The target is a DUF4251 domain-containing protein from Weeksellaceae.

Target sequence: MNYFKHLFSLLFIFVAFNLFGQDFHTANIKVDYEQETGTLNISARTFTPHLEKAVGSDVGNKSGFENKLKAYVNDNVDVKINGKSLGTSYYGYQVNDKSTRIFFKYENISDINSIEVKASLLTDIFTDQQNIVTFDIKNKKNTIVLTNKNTVAKMSL

Starting minibinder: QRRRRRRNKKNWRFYFSSASEASGGGSEEKLLRDYKKFLRLFGDLSEEEIEEALEDFKERLREQ

Modelled complex:
Amino acid sequence: MNYFKHLFSLLFIFVAFNLFGQDFHTANIKVDYEQETGTLNISARTFTPHLEKAVGSDVGNKSGFENKLKAYVNDNVDVKINGKSLGTSYYGYQVNDKSTRIFFKYENISDINSIEVKASLLTDIFTDQQNIVTFDIKNKKNTIVLTNKNTVAKMSL
Amino acid sequence: QRRRRRRNKKNWRFYFSSASEASGGGSEEKLLRDYKKFLRLFGDLSEEEIEEALEDFKERLREQ
Repeated sequence: MNYFKHLFSLLFIFVAFNLFGQDFHTANIKVDYEQETGTLNISARTFTPHLEKAVGSDVGNKSGFENKLKAYVNDNVDVKINGKSLGTSYYGYQVNDKSTRIFFKYENISDINSIEVKASLLTDIFTDQQNIVTFDIKNKKNTIVLTNKNTVAKMSL
Repeated sequence: QRRRRRRNKKNWRFYFSSASEASGGGSEEKLLRDYKKFLRLFGDLSEEEIEEALEDFKERLREQ
């Protein structure tokens, strides 16, 4: 009897429909240290419509968007290295149709014994926002999920 | 090669702080290296997509 196969087919259709129809409130943040140059690079990948909502500007309004983006990330991103806060250090951003990447660059970082990344991006507009921070520093990798209840990712080296 | 990179693929728009461009004559090479580094961090872009993004950025630098 084929009823069992039809039930599995309906289940797959239901699961697929839910996965594609859901609006996931996530962002990904990569933290990379170039030890030879003393450079810390951070890239945050967001969904463009979510970032537009949080910033209060359409990415098509280039200068207006960037000014508001700088203010927004200045309030929501901070880096502390070896116990010392270094601020936001905004470098730039890149837009494609679906996602916007925000770049941060910190220079003259001679060594890292401890790092803390504050990333409260989009937690002000989505209570279920998850900011997934991945550190890749001195051959050590660690991933921490941040929420509106915990906006700081920490790593000791 | 360039036939597949026509404008109907993706809209790549890279904007960087005007303070970042103040590095002098070598700054284009540094900006391109930096941008390429940032594009590779997530591992979600093919080398073709990265080259398209870099070529778009080079073109916009020439337009100032």

All structures and binding outcomes here are computed predictions, and none was measured in an experiment.

The first mutant was Y15S. Tyr15, on the binder's strand, packed against the target's Lys62 and Tyr93 and made a backbone hydrogen bond with Tyr93. The mutation was predicted to weaken binding, and the starting design remained the current lead. Serine kept its hold on Tyr93 and added a hydrogen bond to the target's Glu66, but lost Lys62. The new bond probably could not replace the packing of a broad ring.

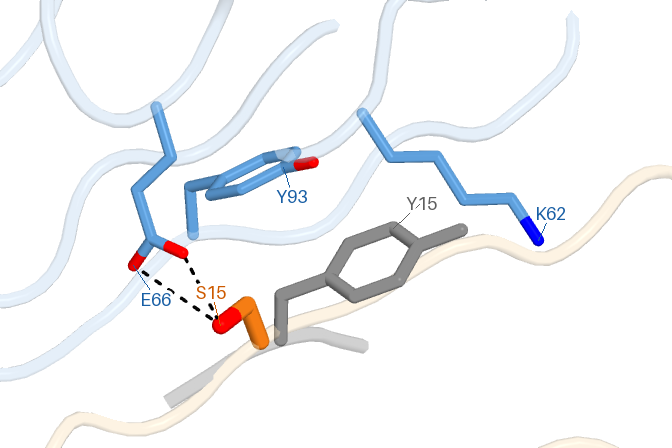
Y15S beside the target's Lys62, Glu66 and Tyr93, with the old side chain in gray, the new one in orange and target residues in blue. Only one of the repeated predictions is pictured each time, with dashes for its possible hydrogen bonds; the text follows the consensus of the predictions, so the two can differ.

S20N changed a serine in the binder's second helix that rested against the target's Tyr91. The calculation disfavored it, and it was dropped. Asparagine still packed on Tyr91 and even hydrogen-bonded to its backbone, so the contacts do not explain the loss.

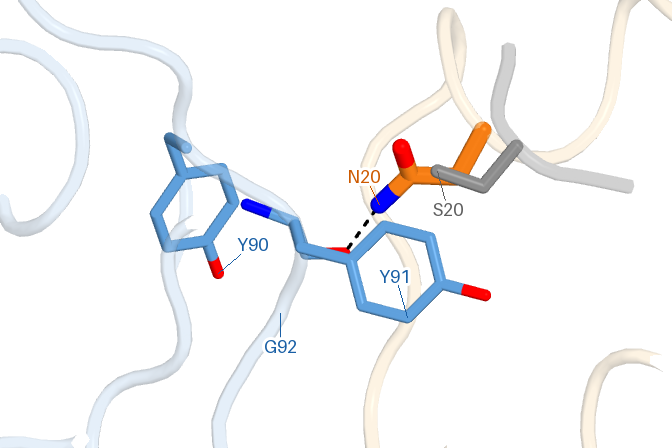
S20N near the target's Tyr90, Tyr91 and Gly92.

F16Y added a hydroxyl to a strand residue that only grazed the target's Glu66, Tyr91 and Gly92. This was predicted to be harmless but no help, so the current lead stood. Tyrosine made the same faint contacts, suggesting that the hydroxyl had little to work with. Elsewhere, the binder's Trp12 gained some packing and its Tyr35 lost some.

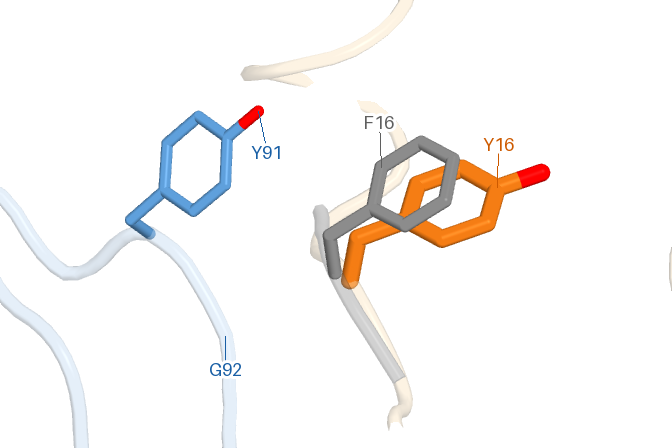
F16Y with the target's Tyr91 and Gly92.

Next came F38I, in the binder's third helix, where Phe38 lay against the target's Asn41, Tyr91 and Phe103. It was computed to be strongly unfavorable and was discarded. The model could no longer place the binder with confidence. A shorter, branched side chain probably cannot fill the space that a flat ring occupies among the target's aromatic residues.

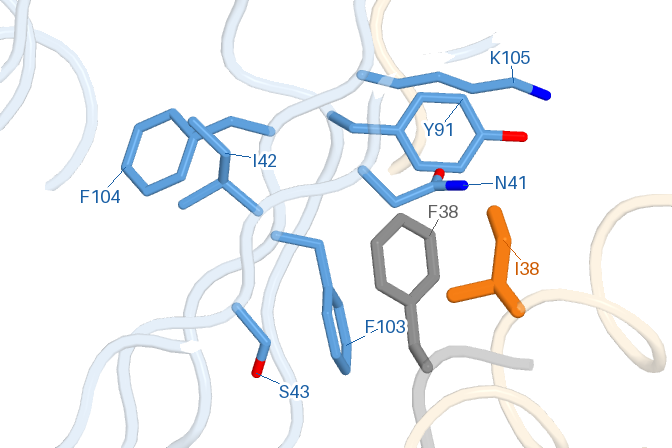
F38I among target residues including Asn41, Tyr91 and Phe103.

W12I replaced a tryptophan in the loop just before the binder's strand, where it packed on the target's Gln94 and Asn96. The mutation was predicted to strengthen binding, and this mutant became the current lead. Isoleucine itself only brushed the target's Lys62 and Asp97, but the neighboring contacts shifted. The binder's Arg13 gained a salt bridge to Asp97, Tyr15 took over its backbone bond with the target's Val95, and Phe16 packed on Gln94, while Phe14 lost its packing on Tyr93 and Phe103. Removing the bulky ring may have let the strand settle differently.

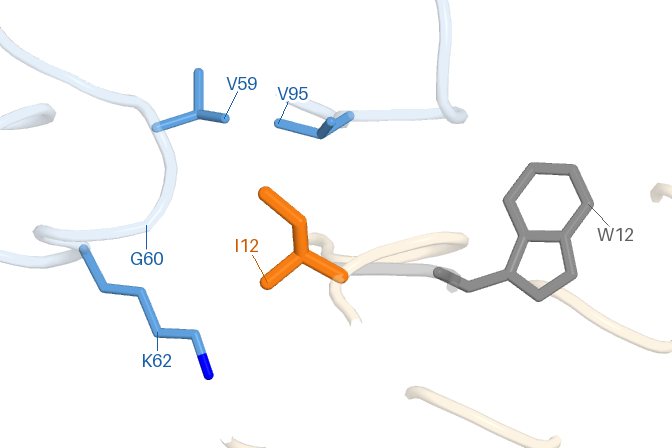
W12I near the target's Val59, Gly60, Lys62 and Val95, with the old binder laid onto the new pose.

L39R put a positive charge in the third helix, at a leucine that had only slight contact with the target's Gln94. The calculation strongly disfavored it, leaving the current lead in place. No reliable pose emerged. Since the leucine did so little at the interface, its job may be to hold the binder's own fold together.

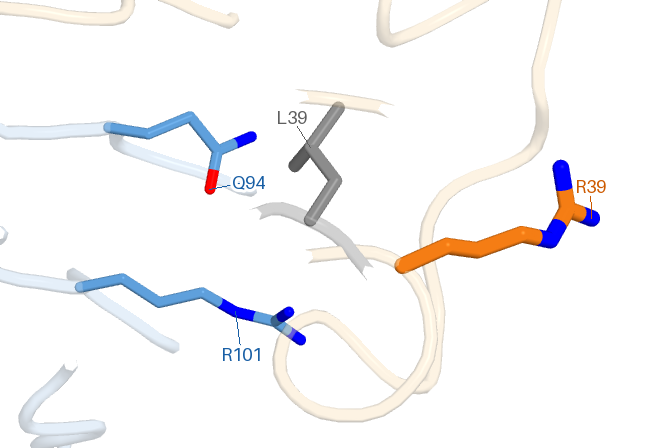
L39R near the target's Gln94 and Arg101, with the mutant laid onto the earlier design's pose.

F38S put a small polar residue in place of the binder's ring that sat by the target's Asn41, Tyr91 and Phe103. It was predicted to be very harmful and was rejected. As with isoleucine, the binder's placement became uncertain. Both results suggest that this spot needs a large aromatic surface.

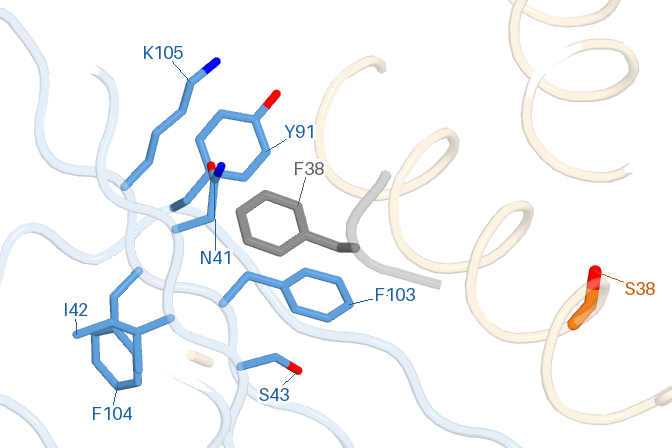
F38S near the target's Asn41, Tyr91 and Phe103, with the mutant laid onto the earlier design's pose.

R13K exchanged one positive residue for another on the binder's strand. In the current lead, Arg13 packed on the target's Asp97 and formed both a salt bridge and a backbone hydrogen bond with it. Predicted binding hardly changed, and the arginine stayed. Lysine only skimmed the target's Val95, Asn96 and Asp97, so the tie to Asp97 was apparently dispensable.

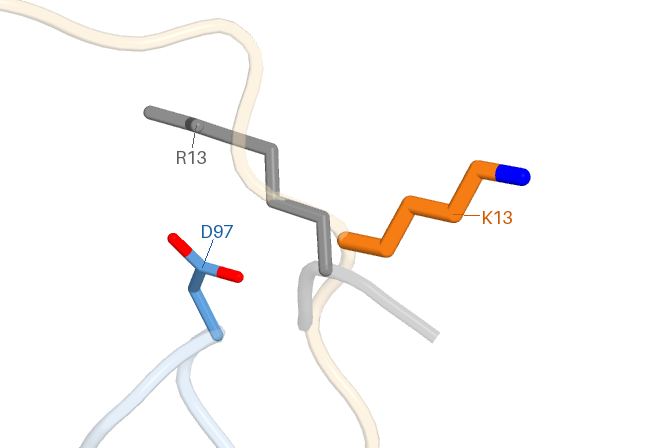
R13K beside the target's Asp97.

F16P introduced a proline on the strand, where the binder's Phe16 now packed on the target's Gln94 and Phe103. This was computed to be favorable, and the current lead now carried both W12I and F16P. Proline had only glancing contact with the target's Glu66, Tyr91 and Gly92. However, the binder's Phe14 returned to Phe103, Ile12 packed on Gln94, and the backbone bond with Val95 passed from Tyr15 back to Arg13. Arg13's salt bridge was lost, as was a hydrogen bond from the binder's Ser17 to Glu66. Proline restricts the backbone and may have steadied this alignment of the strand, something the earlier tyrosine would not have done.

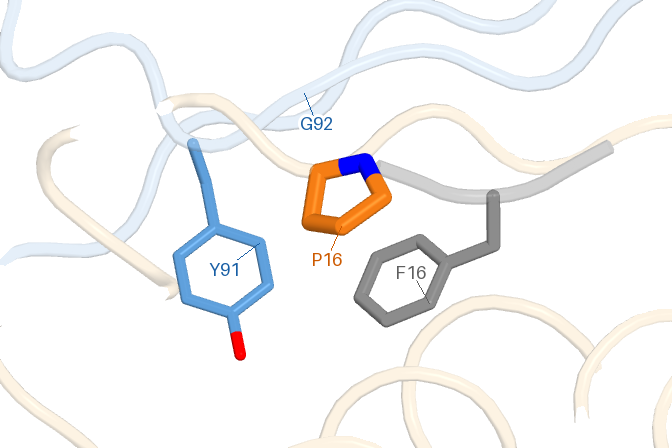
F16P by the target's Tyr91 and Gly92, with the old binder laid onto the new pose.

S18I changed a serine in the binder's second helix that had no lasting contact with the target. The mutation was predicted to weaken binding sharply and was not kept. Isoleucine made no lasting contact either, so the interface offers no explanation. A branched, greasy residue may simply suit this part of the binder poorly.

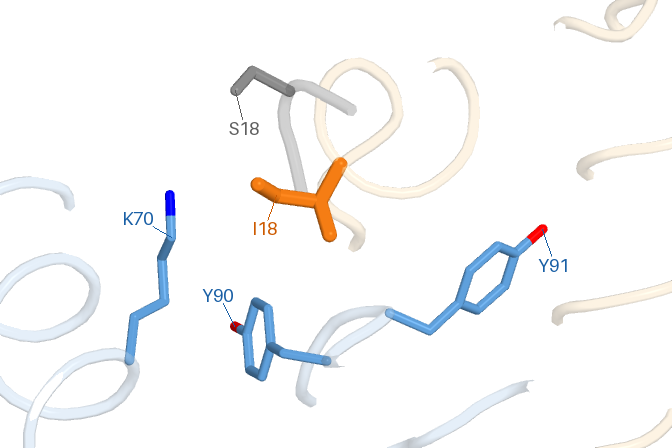
S18I with the target's Lys70, Tyr90 and Tyr91.

In the loop before the binder's strand, N11K replaced an asparagine that packed on and hydrogen-bonded to the target's Asp97. The calculation was indifferent, and the current lead was retained. Lysine lightly touched the target's Val95 and Asn96 and formed no salt bridge. Once again, a contact with Asp97 seemed to be worth little.

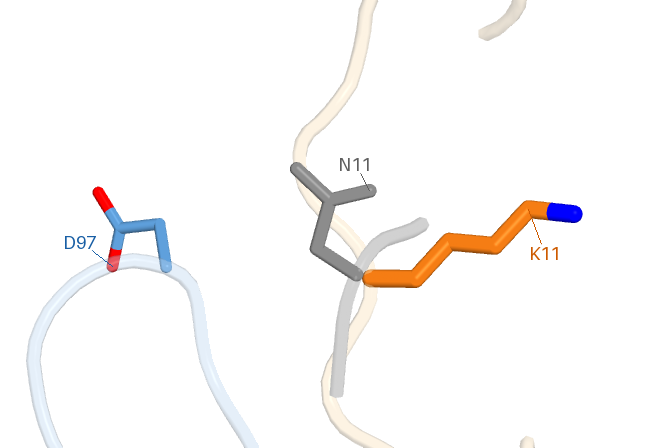
N11K next to the target's Asp97.

Y15S was then tried on the current lead, in which Tyr15 packed on the target's Tyr93 and Val95 and shared a backbone hydrogen bond with Tyr93. Here it was predicted to be very harmful, and the tyrosine stayed. The model found no dependable binding arrangement. The penalty was larger than in the starting design, perhaps because the strand relied more on this ring once Trp12 and Phe16 were gone.

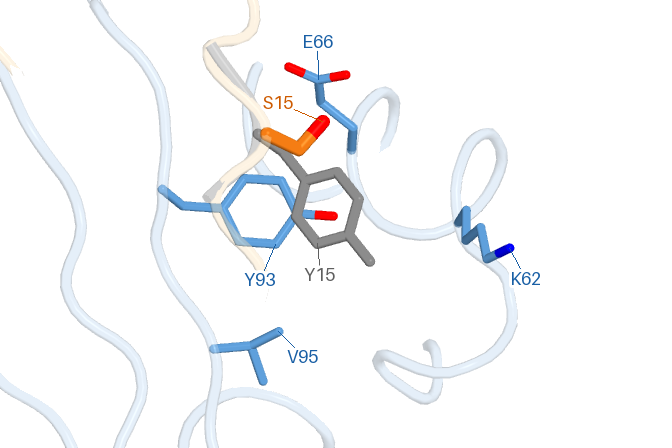
Y15S near the target's Lys62, Glu66, Tyr93 and Val95, with the mutant laid onto the earlier design's pose.

L41K altered a leucine in the binder's third helix that packed against the target's Asp32. It was computed to be highly unfavorable and was set aside. The mutant could not be docked with confidence. Although a lysine might seem a natural partner for an aspartate, the target's Lys30 is also close, and leucine's nonpolar packing probably served better than a charge.

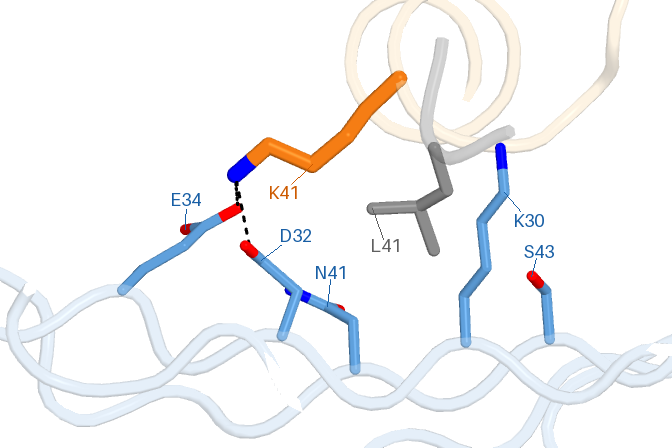
L41K among the target's Lys30, Asp32, Glu34, Asn41 and Ser43.

L39E tested a negative charge at the binder's Leu39, which sat at the fringe of the target's Gln94 and Arg101. This was strongly disfavored by the calculation, so the leucine remained. Again there was no trustworthy pose. With both charges faring badly, repulsion from Arg101 cannot be the whole story, and a need for a hydrophobic residue within the binder is more plausible.

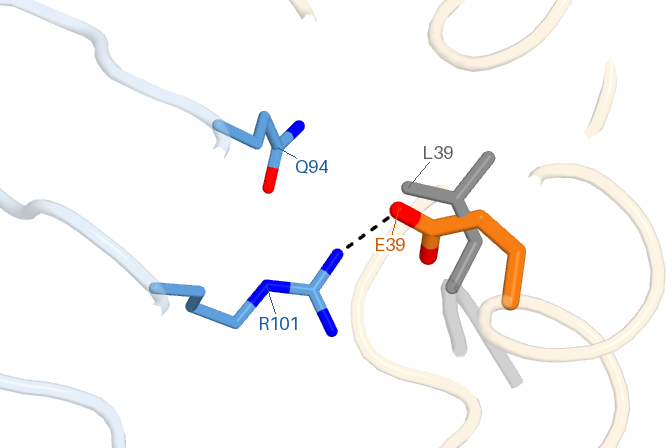
L39E near the target's Gln94 and Arg101, with the mutant laid onto the earlier design's pose.

F14N swapped a ring on the binder's strand, packed against the target's Tyr91 and Phe103, for a small amide. Predicted binding fell steeply, and the mutation was dropped. The binder adopted a different pose, in which asparagine had no steady contact with the target. Phe14 likely helps anchor the strand on the same aromatic patch that Phe38 uses.

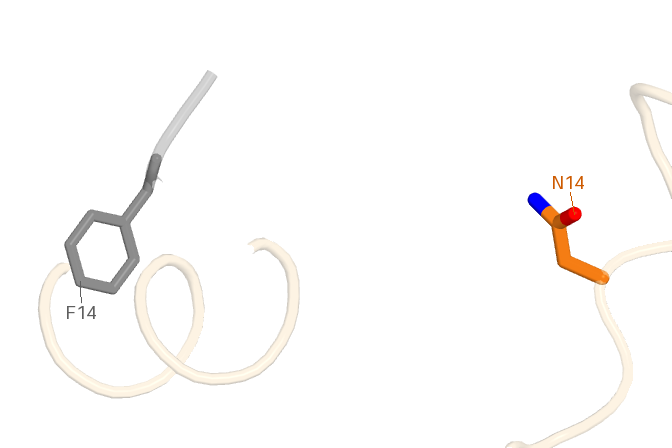
F14N, with the old binder laid onto the new pose and no target residue close enough to draw.

L31Y enlarged a residue in the binder's third helix that just reached the target's Tyr91. It was predicted to weaken binding greatly, and the current lead held. The new ring did pack on Tyr91, and the binder's Phe14 and Ser17 gained packing too. But Ser17 and Ser20 lost their hydrogen bonds to the Tyr91 backbone, and Ser20 lost its packing there. The extra bulk seems to have pushed these serines out of position.

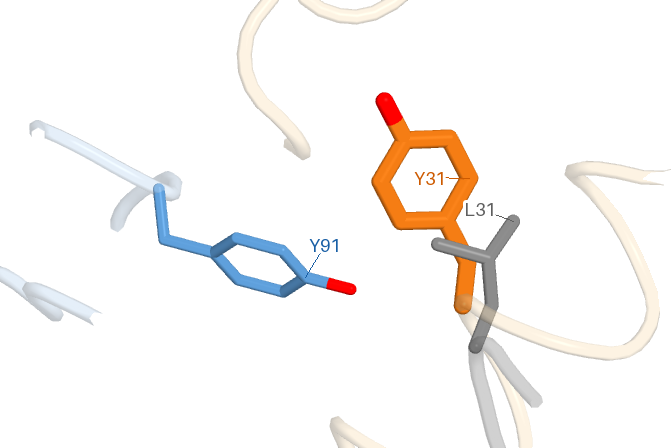
L31Y beside the target's Tyr91.

F42D replaced a phenylalanine in the binder's third helix that spread across the target's Asn28, Ile29, Lys30, Ser43 and Arg45. The mutation was predicted to be helpful and joined W12I and F16P in the current lead. Aspartate formed salt bridges with the target's Arg45 and Arg101, and its backbone hydrogen-bonded to the target's Lys30. The binder's Lys37, Phe38 and Leu41 also gained packing around the target's Asn41 and Ile42, though the binder's Lys30 lost a salt bridge to Glu107 and its Asp34 lost packing on Lys105. This positively charged patch probably suits a small acid better than a large nonpolar ring.

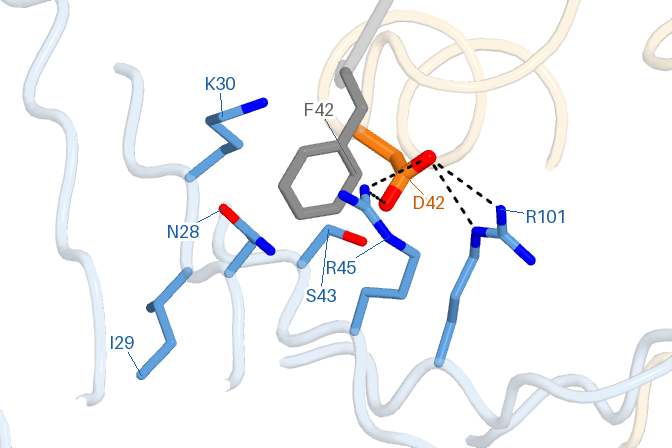
F42D among target residues including Lys30, Ser43, Arg45 and Arg101.

Y15L placed an aliphatic side chain on the strand, where the binder's Tyr15 packed on the target's Lys62 and Tyr93 and bonded to the Tyr93 backbone. It was computed to be very unfavorable and was not carried forward. Leucine kept the Tyr93 contacts but lost Lys62. Farther away, the binder's Ser20 let go of Tyr91, and Lys37 lost its salt bridge to the target's Asp32. Together with the serine results, this suggests that the position needs tyrosine's reach and flat face, and that being hydrophobic is not enough.

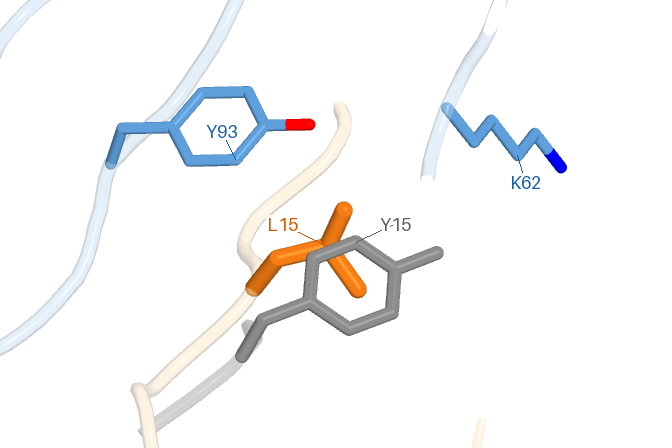
Y15L with the target's Lys62 and Tyr93.

The best design overall carried W12I, F16P and F42D. It had a confidently modelled interface and was predicted to bind far better than the starting design.

Final minibinder: QRRRRRRNKKNIRFYPSSASEASGGGSEEKLLRDYKKFLRLDGDLSEEEIEEALEDFKERLREQ

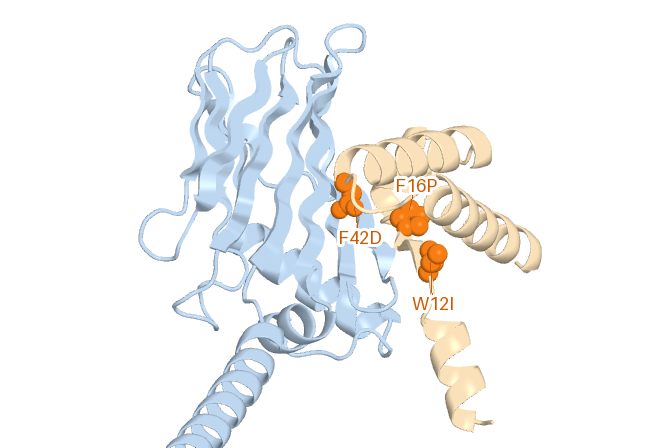
The whole final complex, with the target in pale blue, the binder in pale orange and the side chains that differ from the start as orange spheres.

For this target, the predictions favor a binder strand that pairs with the target's backbone at Tyr91, Tyr93 and Val95, with a helix lying across the neighboring sheet. Aromatic residues appear to carry the interface: Phe14 and Phe38 on the target's Tyr91 and Phe103, and Tyr15 against its Lys62 and Tyr93. Leu41 supplies nonpolar packing near the target's Asp32, while the small Ser17 and Ser20 hydrogen-bond to the Tyr91 backbone. An aspartate at binder position 42 is favored, joining Asp44 opposite the target's Arg45 and Arg101. Isoleucine at binder position 12 and proline at 16 are also preferred, probably for how they seat the strand, whereas contacts from positions 11 and 13 to the target's Asp97 seem optional.

The calculations argue against removing the binder's rings at 14, 15 or 38, putting a charge at 39 or a lysine at 41, and enlarging the residues at 18, 20 or 31. Even where a larger side chain gains a contact, it may be predicted to cost more than it brings.